Our target is a DUF995 domain-containing protein from Hyphomicrobiales: MTICKSARVRCQRGFRMITTFAWVASSFIAPAVAAAQSVEQPSGTRAMTAFEVYALYKNKSWQWVNGAGYMTDAGRQFSAWSEGEKGKTWAEGRWVISDTGALCLDATWHSEQGAFPAKTCFSHRLGGGTIYQKREPDGEWYVFRHANAREDDEAHKLVPSDLVSQQRDSIKTALGMTQLPQQ

Our starting binder is a 123-residue nanobody: EVQLVESGGGLVQPGGSLRLSCAASGFTFRRYTMSWVRQAPGKGLEWIGRIYTNGDTEYNPSLESLVTISRDNSKNTLYLQMNSLRAEDTATYYCAREDKDYPFRGEGAMDYWGQGTTVTVSS

A model of the two together, with the target as the first chain:
């Protein structure tokens, strides 16, 4: 099992070294490959409700390395900034939630190179007080918040303040100053 | 080392069709979401679409009727089928790999790019 700790994750490979000592001639070692390659829903969990997802994200900034996104309650507005290999970007759009446990960030990202519409969705499941998250459609499930809080919880990257608007506006202004000359 | 090499560009008449290929090496291709992006002369980059590891696709709404993205994991190859080409589809076409660890989609998530292949749509 691959354990991933955050949405901007370096998934660390699991510790599972399977040492099989077979006394039986020709018993195939059950290939860990099939289990290691499957992306499965965490057992013993349920989808979070729209209300639970709303409470988790409203009026919070979600931080990552060299960027952050802000989920404004009013109007369900989403704003963000990031610094990538091709420079700084900013985004505006909306955040959308559902009773299937989804958060979707439906936004347009702007850079020096152009505008990129993008929708990023995350599914959430709850079990035993632990929140699990997956980036849709093909990401792996990982622990977003442990039932007993841990220093390495991804949930620590959610803060109840606007860490985005000032940096987003700075980038937006800078890109406007480098954009097209007048006709 | 990660390499992405596009091919299949060239001159095509308006209304024609073209299939571009992107040969991938240096990484486990089947485990990465891949995108196509284009740049018309004198214009910014325009995202065309992506194909997820499970084969699902997502397209720029303005191009959705013109393009189809596919992949062949056994050949480590990404494809872009374009139909009903117009002069405004003249561009350099790039394939790009999306970083699995980057939290949001968009240009910032694309960590490796090919050198591009040029498509010219002209009478």
């Amino acid at each position: 099992m691959t354990i991933c700790k955050s949405a901007r994750v370096r998934c660390q490979r699991g510790f599972r070294m399977i040492t099989t000592f077979a006394w039986v001639a020709s018993s195939f070692i059950a290939p860990a490959v099939a289990a290691a390659q499957s992306v499965e829903q965490p057992s013993g969990t349920r989808a979070m409700t729209a209300f639970e997802v709303y409470a988790l994200y409203k009026n919070k900034s979600w931080q990552w390395v060299n960027g952050a996104g802000y989920m404004t309650d009013a109007g369900r507005q989403f704003s963000a900034w990031s610094e990538g290999e091709k420079g700084k970007t900013w985004a505006e759009g909306r955040w959308v939630i559902s009773d299937t446990g989804a958060l979707c960030l439906d936004a347009t990202w702007h850079s020096e190179q152009g505008a990129f519409p993008a929708k990023t969705c995350f599914s959430h499941r709850l079990g035993g007080g632990t929140i699990y998250q997956k980036r849709e459609p093909d990401g792996e499930w990982y622990v977003f918040r442990h039932a007993n809080a841990r220093e390495d919880d991804e949930a620590h990257k959610l803060v109840p303040s606007d860490l985005v608007s000032q940096q987003r506006d700075s980038i937006k202004t800078a890109l406007g100053m480098t954009q097209l000359p007048q006709q | 080392e990660v390499q992405l090499v596009e091919s299949g560009g060239g001159l095509v008449q308006p209304g024609g069709s073209l299939r571009l290929s992107c040969a991938a090496s240096g990484f486990t291709f089947r485990r990465y979401t891949m995108s196509w992006v284009r740049q018309a002369p004198g214009k910014g980059l325009e995202w065309i679409g992506r194909i997820y590891t499970n084969g699902d696709t997502e397209y720029n709404p303005s191009l959705e009727s013109l393009v189809t993205i596919s992949r062949d994991n056994s050949k480590n190859t990404l494809y872009l089928q374009m139909n009903s080409l117009r002069a405004e589809d003249t561009a350099t076409y790039y394939c790009a790999r999306e970083d699995k660890d980057y939290p949001f989609r968009g240009e910032g998530a694309m960590d490796y790019w090919g050198q591009g292949t040029t498509v010219t749509v002209s009478s």

Let's look at the site, numbering each chain sequentially rather than by an antibody scheme. The binder's CDR3 loop meets a hydrophobic patch around target Trp64 and Trp109, bordered by Ser82, Thr120 and Arg135. CDR2 rests against target Pro137 and Asp138, while the framework covers target Phe116.

All the structures and binding effects here are computed, not measured. Each round makes replacements in the best binder so far, the baseline, and only improvements carry forward.

## Round 1: positions 52 and 103

For the Tyr52Trp and Pro103Leu variant, the interface is predicted to bind worse. Tryptophan keeps tyrosine's contacts with target Pro137 and Asp138, and leucine adds target Phe122. But the binder shifts, and its Arg105 loses packing against target Thr120 and a hydrogen bond to target Glu136. Proline's rigidity may help shape CDR3.

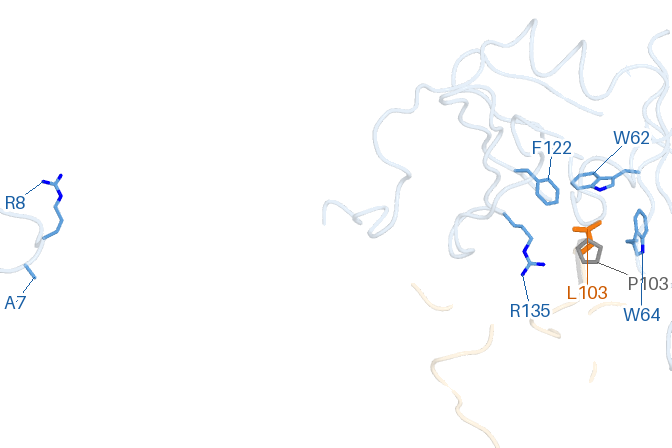
Pro103Leu near target Trp64 and Phe122, with the old side chain gray, the new orange and target residues blue. Each close-up shows one of several predicted models, with close polar atoms joined by dashes; the discussion ignores those that don't recur across predictions.

## Round 2: positions 54 and 106

The Asn54Asp and Gly106Asp form is expected to grip the target far less tightly. No reliable pose emerges, so we can only speculate. Aspartate at 54 could repel target Asp138, which the asparagine touches, and position 106 may lack room for a side chain.

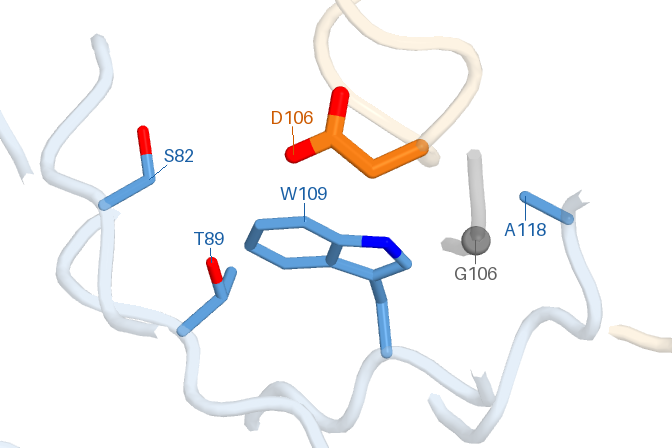
Gly106Asp with target Trp109 and Ala118.

## Round 3: position 101

Owing to Asp101Gln, the modelled complex weakens. The aspartate has no consistent target partner, and glutamine only grazes target Ala35. The binder moves and even gains interactions elsewhere, so contacts don't explain this result.

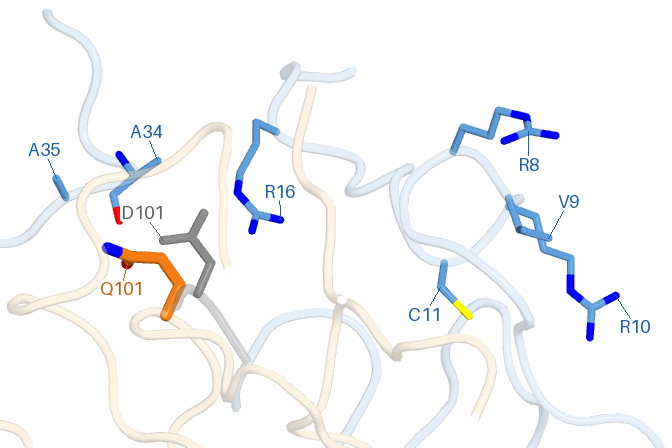
Asp101Gln with target Arg16 and Ala35.

## Round 4: position 104

With Phe104Val, the interface is predicted to bind better, and this becomes our baseline. Phenylalanine touches target Trp64, Leu105, Trp109, Thr120 and Phe122, whereas valine keeps only the tryptophans. Why would less contact help? Perhaps a compact, branched side chain lets CDR3 settle more easily against this patch.

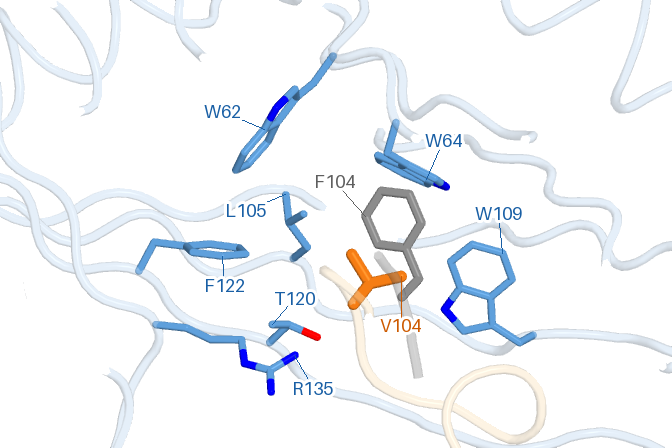
Phe104Val with target Trp64, Trp109 and Phe122.

## Round 5: positions 104 and 105

The Val104Phe and Arg105Tyr form has a much looser predicted grip. Tyrosine preserves arginine's backbone interactions and adds hydrogen bonds to target Arg135 and Asp138. Phenylalanine regains target Leu105 and Phe122 but misses Trp109 as the binder shifts. Its bulk is a plausible liability, though we can't separate the replacements.

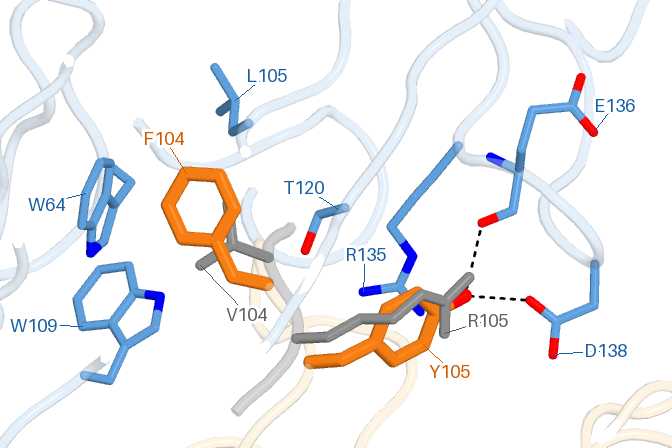
Val104Phe and Arg105Tyr with target Trp64, Arg135 and Asp138.

## Round 6: positions 104 and 105 again

With Val104Phe and Arg105Leu, the computed complex weakens sharply. Phenylalanine now reaches target Gly69 and Phe78. Leucine still hydrogen-bonds through its backbone, but gives up arginine's packing against target Thr120 and Arg135 and its bond to Glu136. This polar edge may suit a purely hydrocarbon side chain poorly.

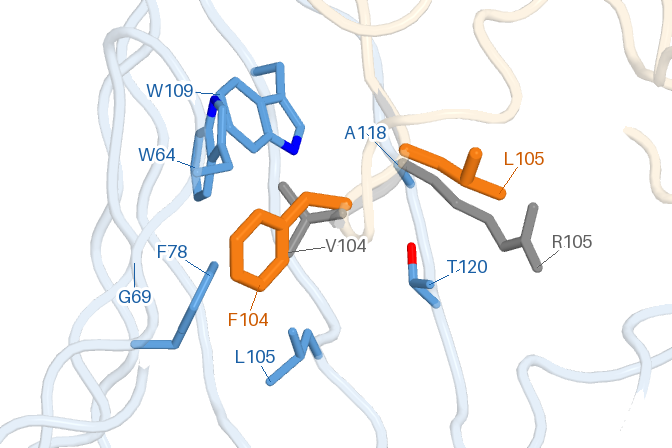
Val104Phe and Arg105Leu with target Phe78, Trp109 and Thr120.

## Round 7: position 100

For the Lys100Trp variant, predicted binding is worse. Both side chains merely brush target Arg135, so the large ring buys no real packing. Binder Tyr102 gains a hydrogen bond to the backbone of target Glu83, leaving the decline unexplained.

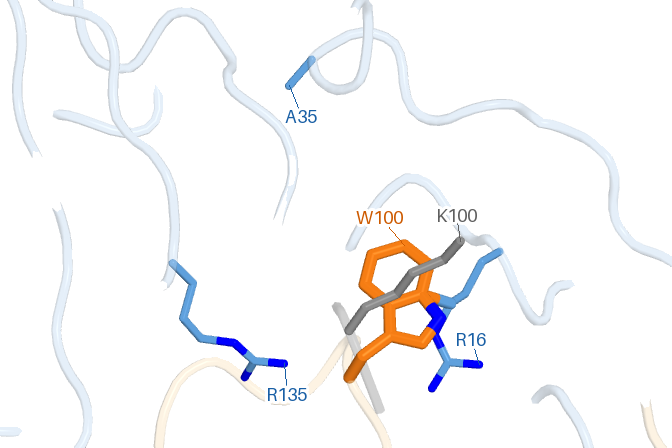
Lys100Trp with target Arg16, Ala35 and Arg135.

## Round 8: positions 105 and 107

The Arg105Ser and Glu107Leu form is modelled as holding on far less tightly. Serine hydrogen-bonds to target Arg135 but loses arginine's packing. Leucine touches target Thr89, abandoning glutamate's contacts with Ser111, Gln113 and Phe116. The framework slips too, breaking the backbone bond between binder Leu45 and target Gln113. Both positions may need length and a polar tip.

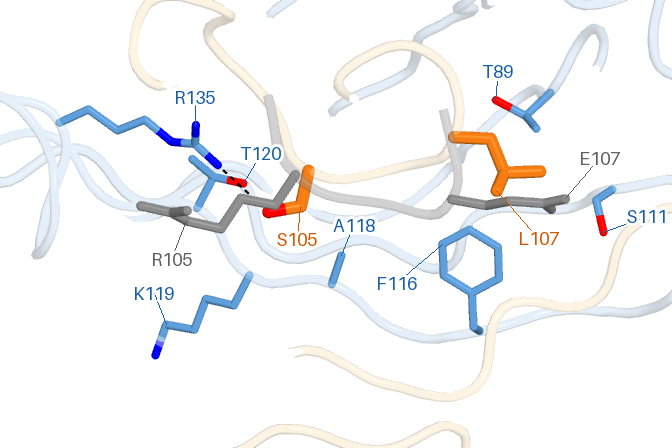
Arg105Ser and Glu107Leu with target Thr89, Ser111 and Arg135.

## Round 9: positions 53 and 54

Owing to Thr53Trp and Asn54Glu, the complex is expected to weaken greatly. Threonine's hydrogen bonds to target Asp138 give way to tryptophan resting on Pro137, while glutamate, replacing a lightly touching asparagine, finds no lasting partner. Bulk and negative charge together probably fit this acidic loop poorly.

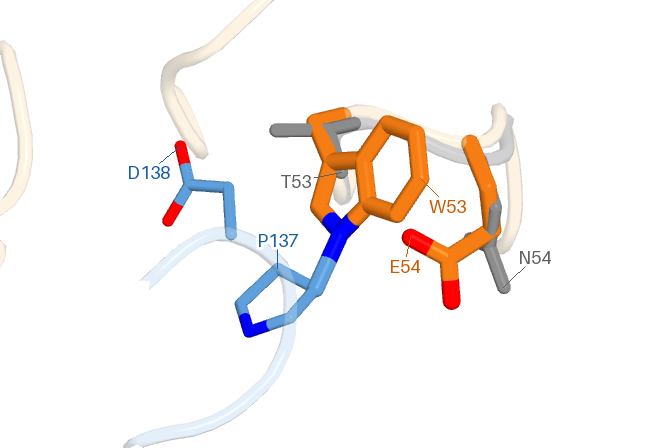
Thr53Trp and Asn54Glu with target Pro137 and Asp138, the old binder overlaid on the new pose.

## Round 10: positions 105 and 108

For the Arg105Tyr and Gly108Asp variant, the computed interface binds better, and we keep both replacements. Tyrosine removes a positive charge beside target Arg135 and hydrogen-bonds to target Asp138, which loses its bonds to binder Thr53. Aspartate bonds to target Ser82 and Thr89, where glycine has no steady contact.

Notice that round 5 has the same tyrosine, but with phenylalanine at 104 and glycine at 108. Its neighbours seem to matter, so we credit only the pair.

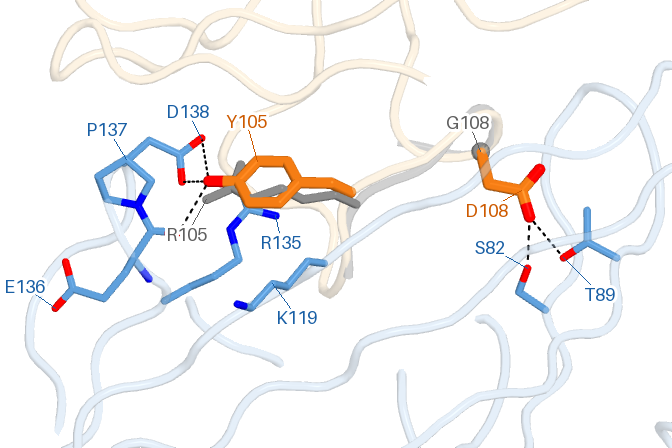
Arg105Tyr and Gly108Asp with target Ser82, Thr89, Arg135 and Asp138.

## Round 11: positions 52 and 107

The Tyr52Phe and Glu107Tyr form is predicted to grip more tightly, and both join the baseline. Phenylalanine simply maintains contact with target Pro137. Tyrosine at 107 gives up glutamate's hydrogen bond to target Ser111, but spreads across Lys86, Thr89, Ser111, Gln113 and Phe116, its backbone bonding to Lys86. That broader coverage is a likely contributor, although neither replacement is tested alone.

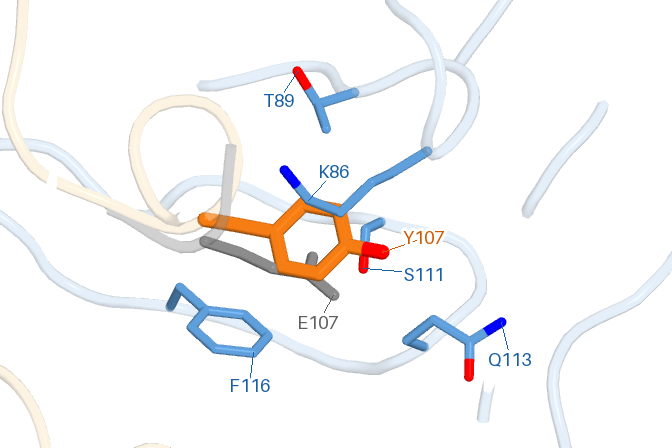
Glu107Tyr with target Lys86, Thr89, Ser111 and Phe116.

## Round 12: positions 54 and 102

With Asn54Gly and Tyr102Arg, the modelled complex becomes much weaker. Glycine loses asparagine's contact with target Pro137. Arginine retains tyrosine's hydrogen bonds to target Ser82 and Arg135, but the binder shifts, and its Glu58, Tyr105 and Tyr107 each lose a hydrogen bond. The cost may lie in that wider rearrangement.

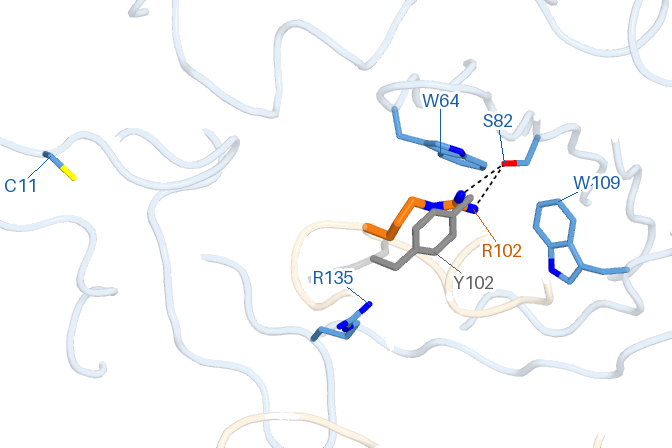
Tyr102Arg with target Trp64, Ser82 and Arg135.

## Round 13: position 106

For the Gly106Asn variant, the interface is expected to bind far worse. Glycine only skims target Ala118. Asparagine presses against target Trp109, and binder Tyr107 loses its bond to target Lys86 and its packing against Thr89 and Ser111. Together with round 2, this suggests the loop needs glycine's small size or backbone freedom.

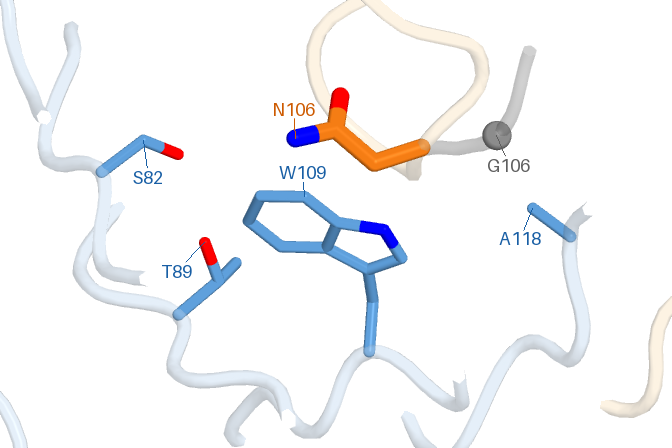
Gly106Asn with target Thr89, Trp109 and Ala118.

## Round 14: positions 104 and 108

The Val104Phe and Asp108Pro form has a looser computed grip. Phenylalanine covers more of the hydrophobic patch but leaves target Trp109. Proline touches that tryptophan, yet cannot replace aspartate's hydrogen bonds to target Ser82 and Thr89. The added nonpolar contact apparently fails to compensate.

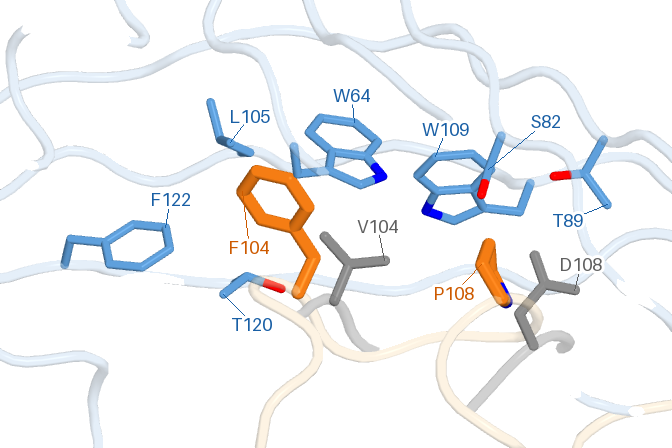
Val104Phe and Asp108Pro with target Trp64, Ser82, Thr89 and Trp109.

## Round 15: positions 102 and 112

Owing to Tyr102Lys and Tyr112Phe, the predicted complex weakens substantially. Lysine bonds to the backbone of target Glu83 instead of to Ser82, and phenylalanine loses tyrosine's contact with target Lys5. As in round 12, a flexible, positive side chain may substitute poorly at 102, but both rounds include another replacement.

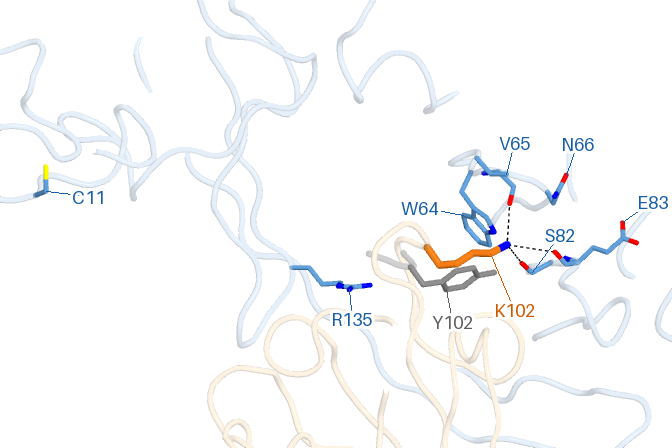
Tyr102Lys with target Ser82, Glu83 and Arg135.

## Round 16: positions 105 and 107

For the Tyr105Gly and Tyr107Ala variant, modelled binding is far worse. Glycine loses the hydrogen bonds to target Thr120, Glu136 and Asp138, while alanine retains only target Phe116. Removing both rings presumably strips away much of CDR3's binding surface.

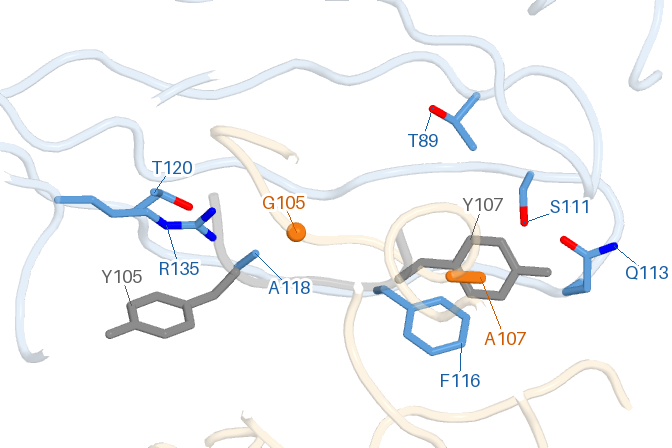
Tyr105Gly and Tyr107Ala with target Phe116, Thr120 and Arg135.

## What this target wants

The best design in this series comes from round 11, with far better predicted binding than the start. It carries Tyr52Phe, Phe104Val, Arg105Tyr, Glu107Tyr and Gly108Asp: EVQLVESGGGLVQPGGSLRLSCAASGFTFRRYTMSWVRQAPGKGLEWIGRIFTNGDTEYNPSLESLVTISRDNSKNTLYLQMNSLRAEDTATYYCAREDKDYPVYGYDAMDYWGQGTTVTVSS

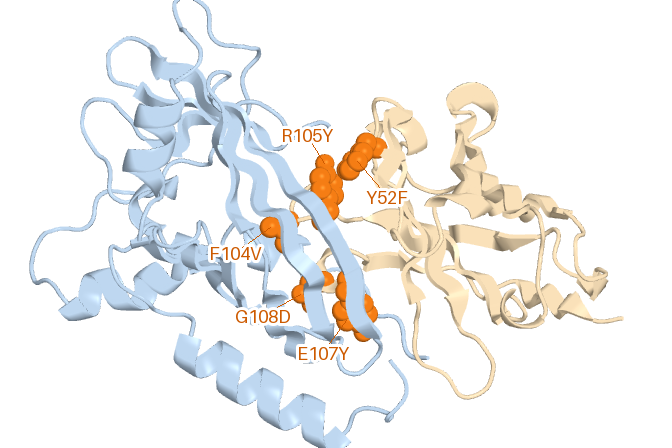
The final complex, target pale blue and binder pale orange, with side chains that differ from the start as orange spheres.

The predictions favor an interface carried by CDR3. That means compact valine at binder position 104, against the hydrophobic patch, and glycine at 106. Around them, the preferred combination has tyrosine at 102 bonding to target Ser82, proline at 103, broadly packed tyrosines at 105 and 107, and aspartate at 108 meeting the hydroxyls of target Ser82 and Thr89.

In support, the favored design keeps binder Phe52, Thr53 and Asn54, all neutral, against target Pro137 and Asp138, and the hydrophobic framework residues Val37, Leu45 and Trp47 around target Phe116.

The predictions argue against phenylalanine at 104 and added bulk at 106. Less directly, from paired replacements, they also discourage negative charge at 54, positive charge at 102, and small or aliphatic side chains at 105 and 107.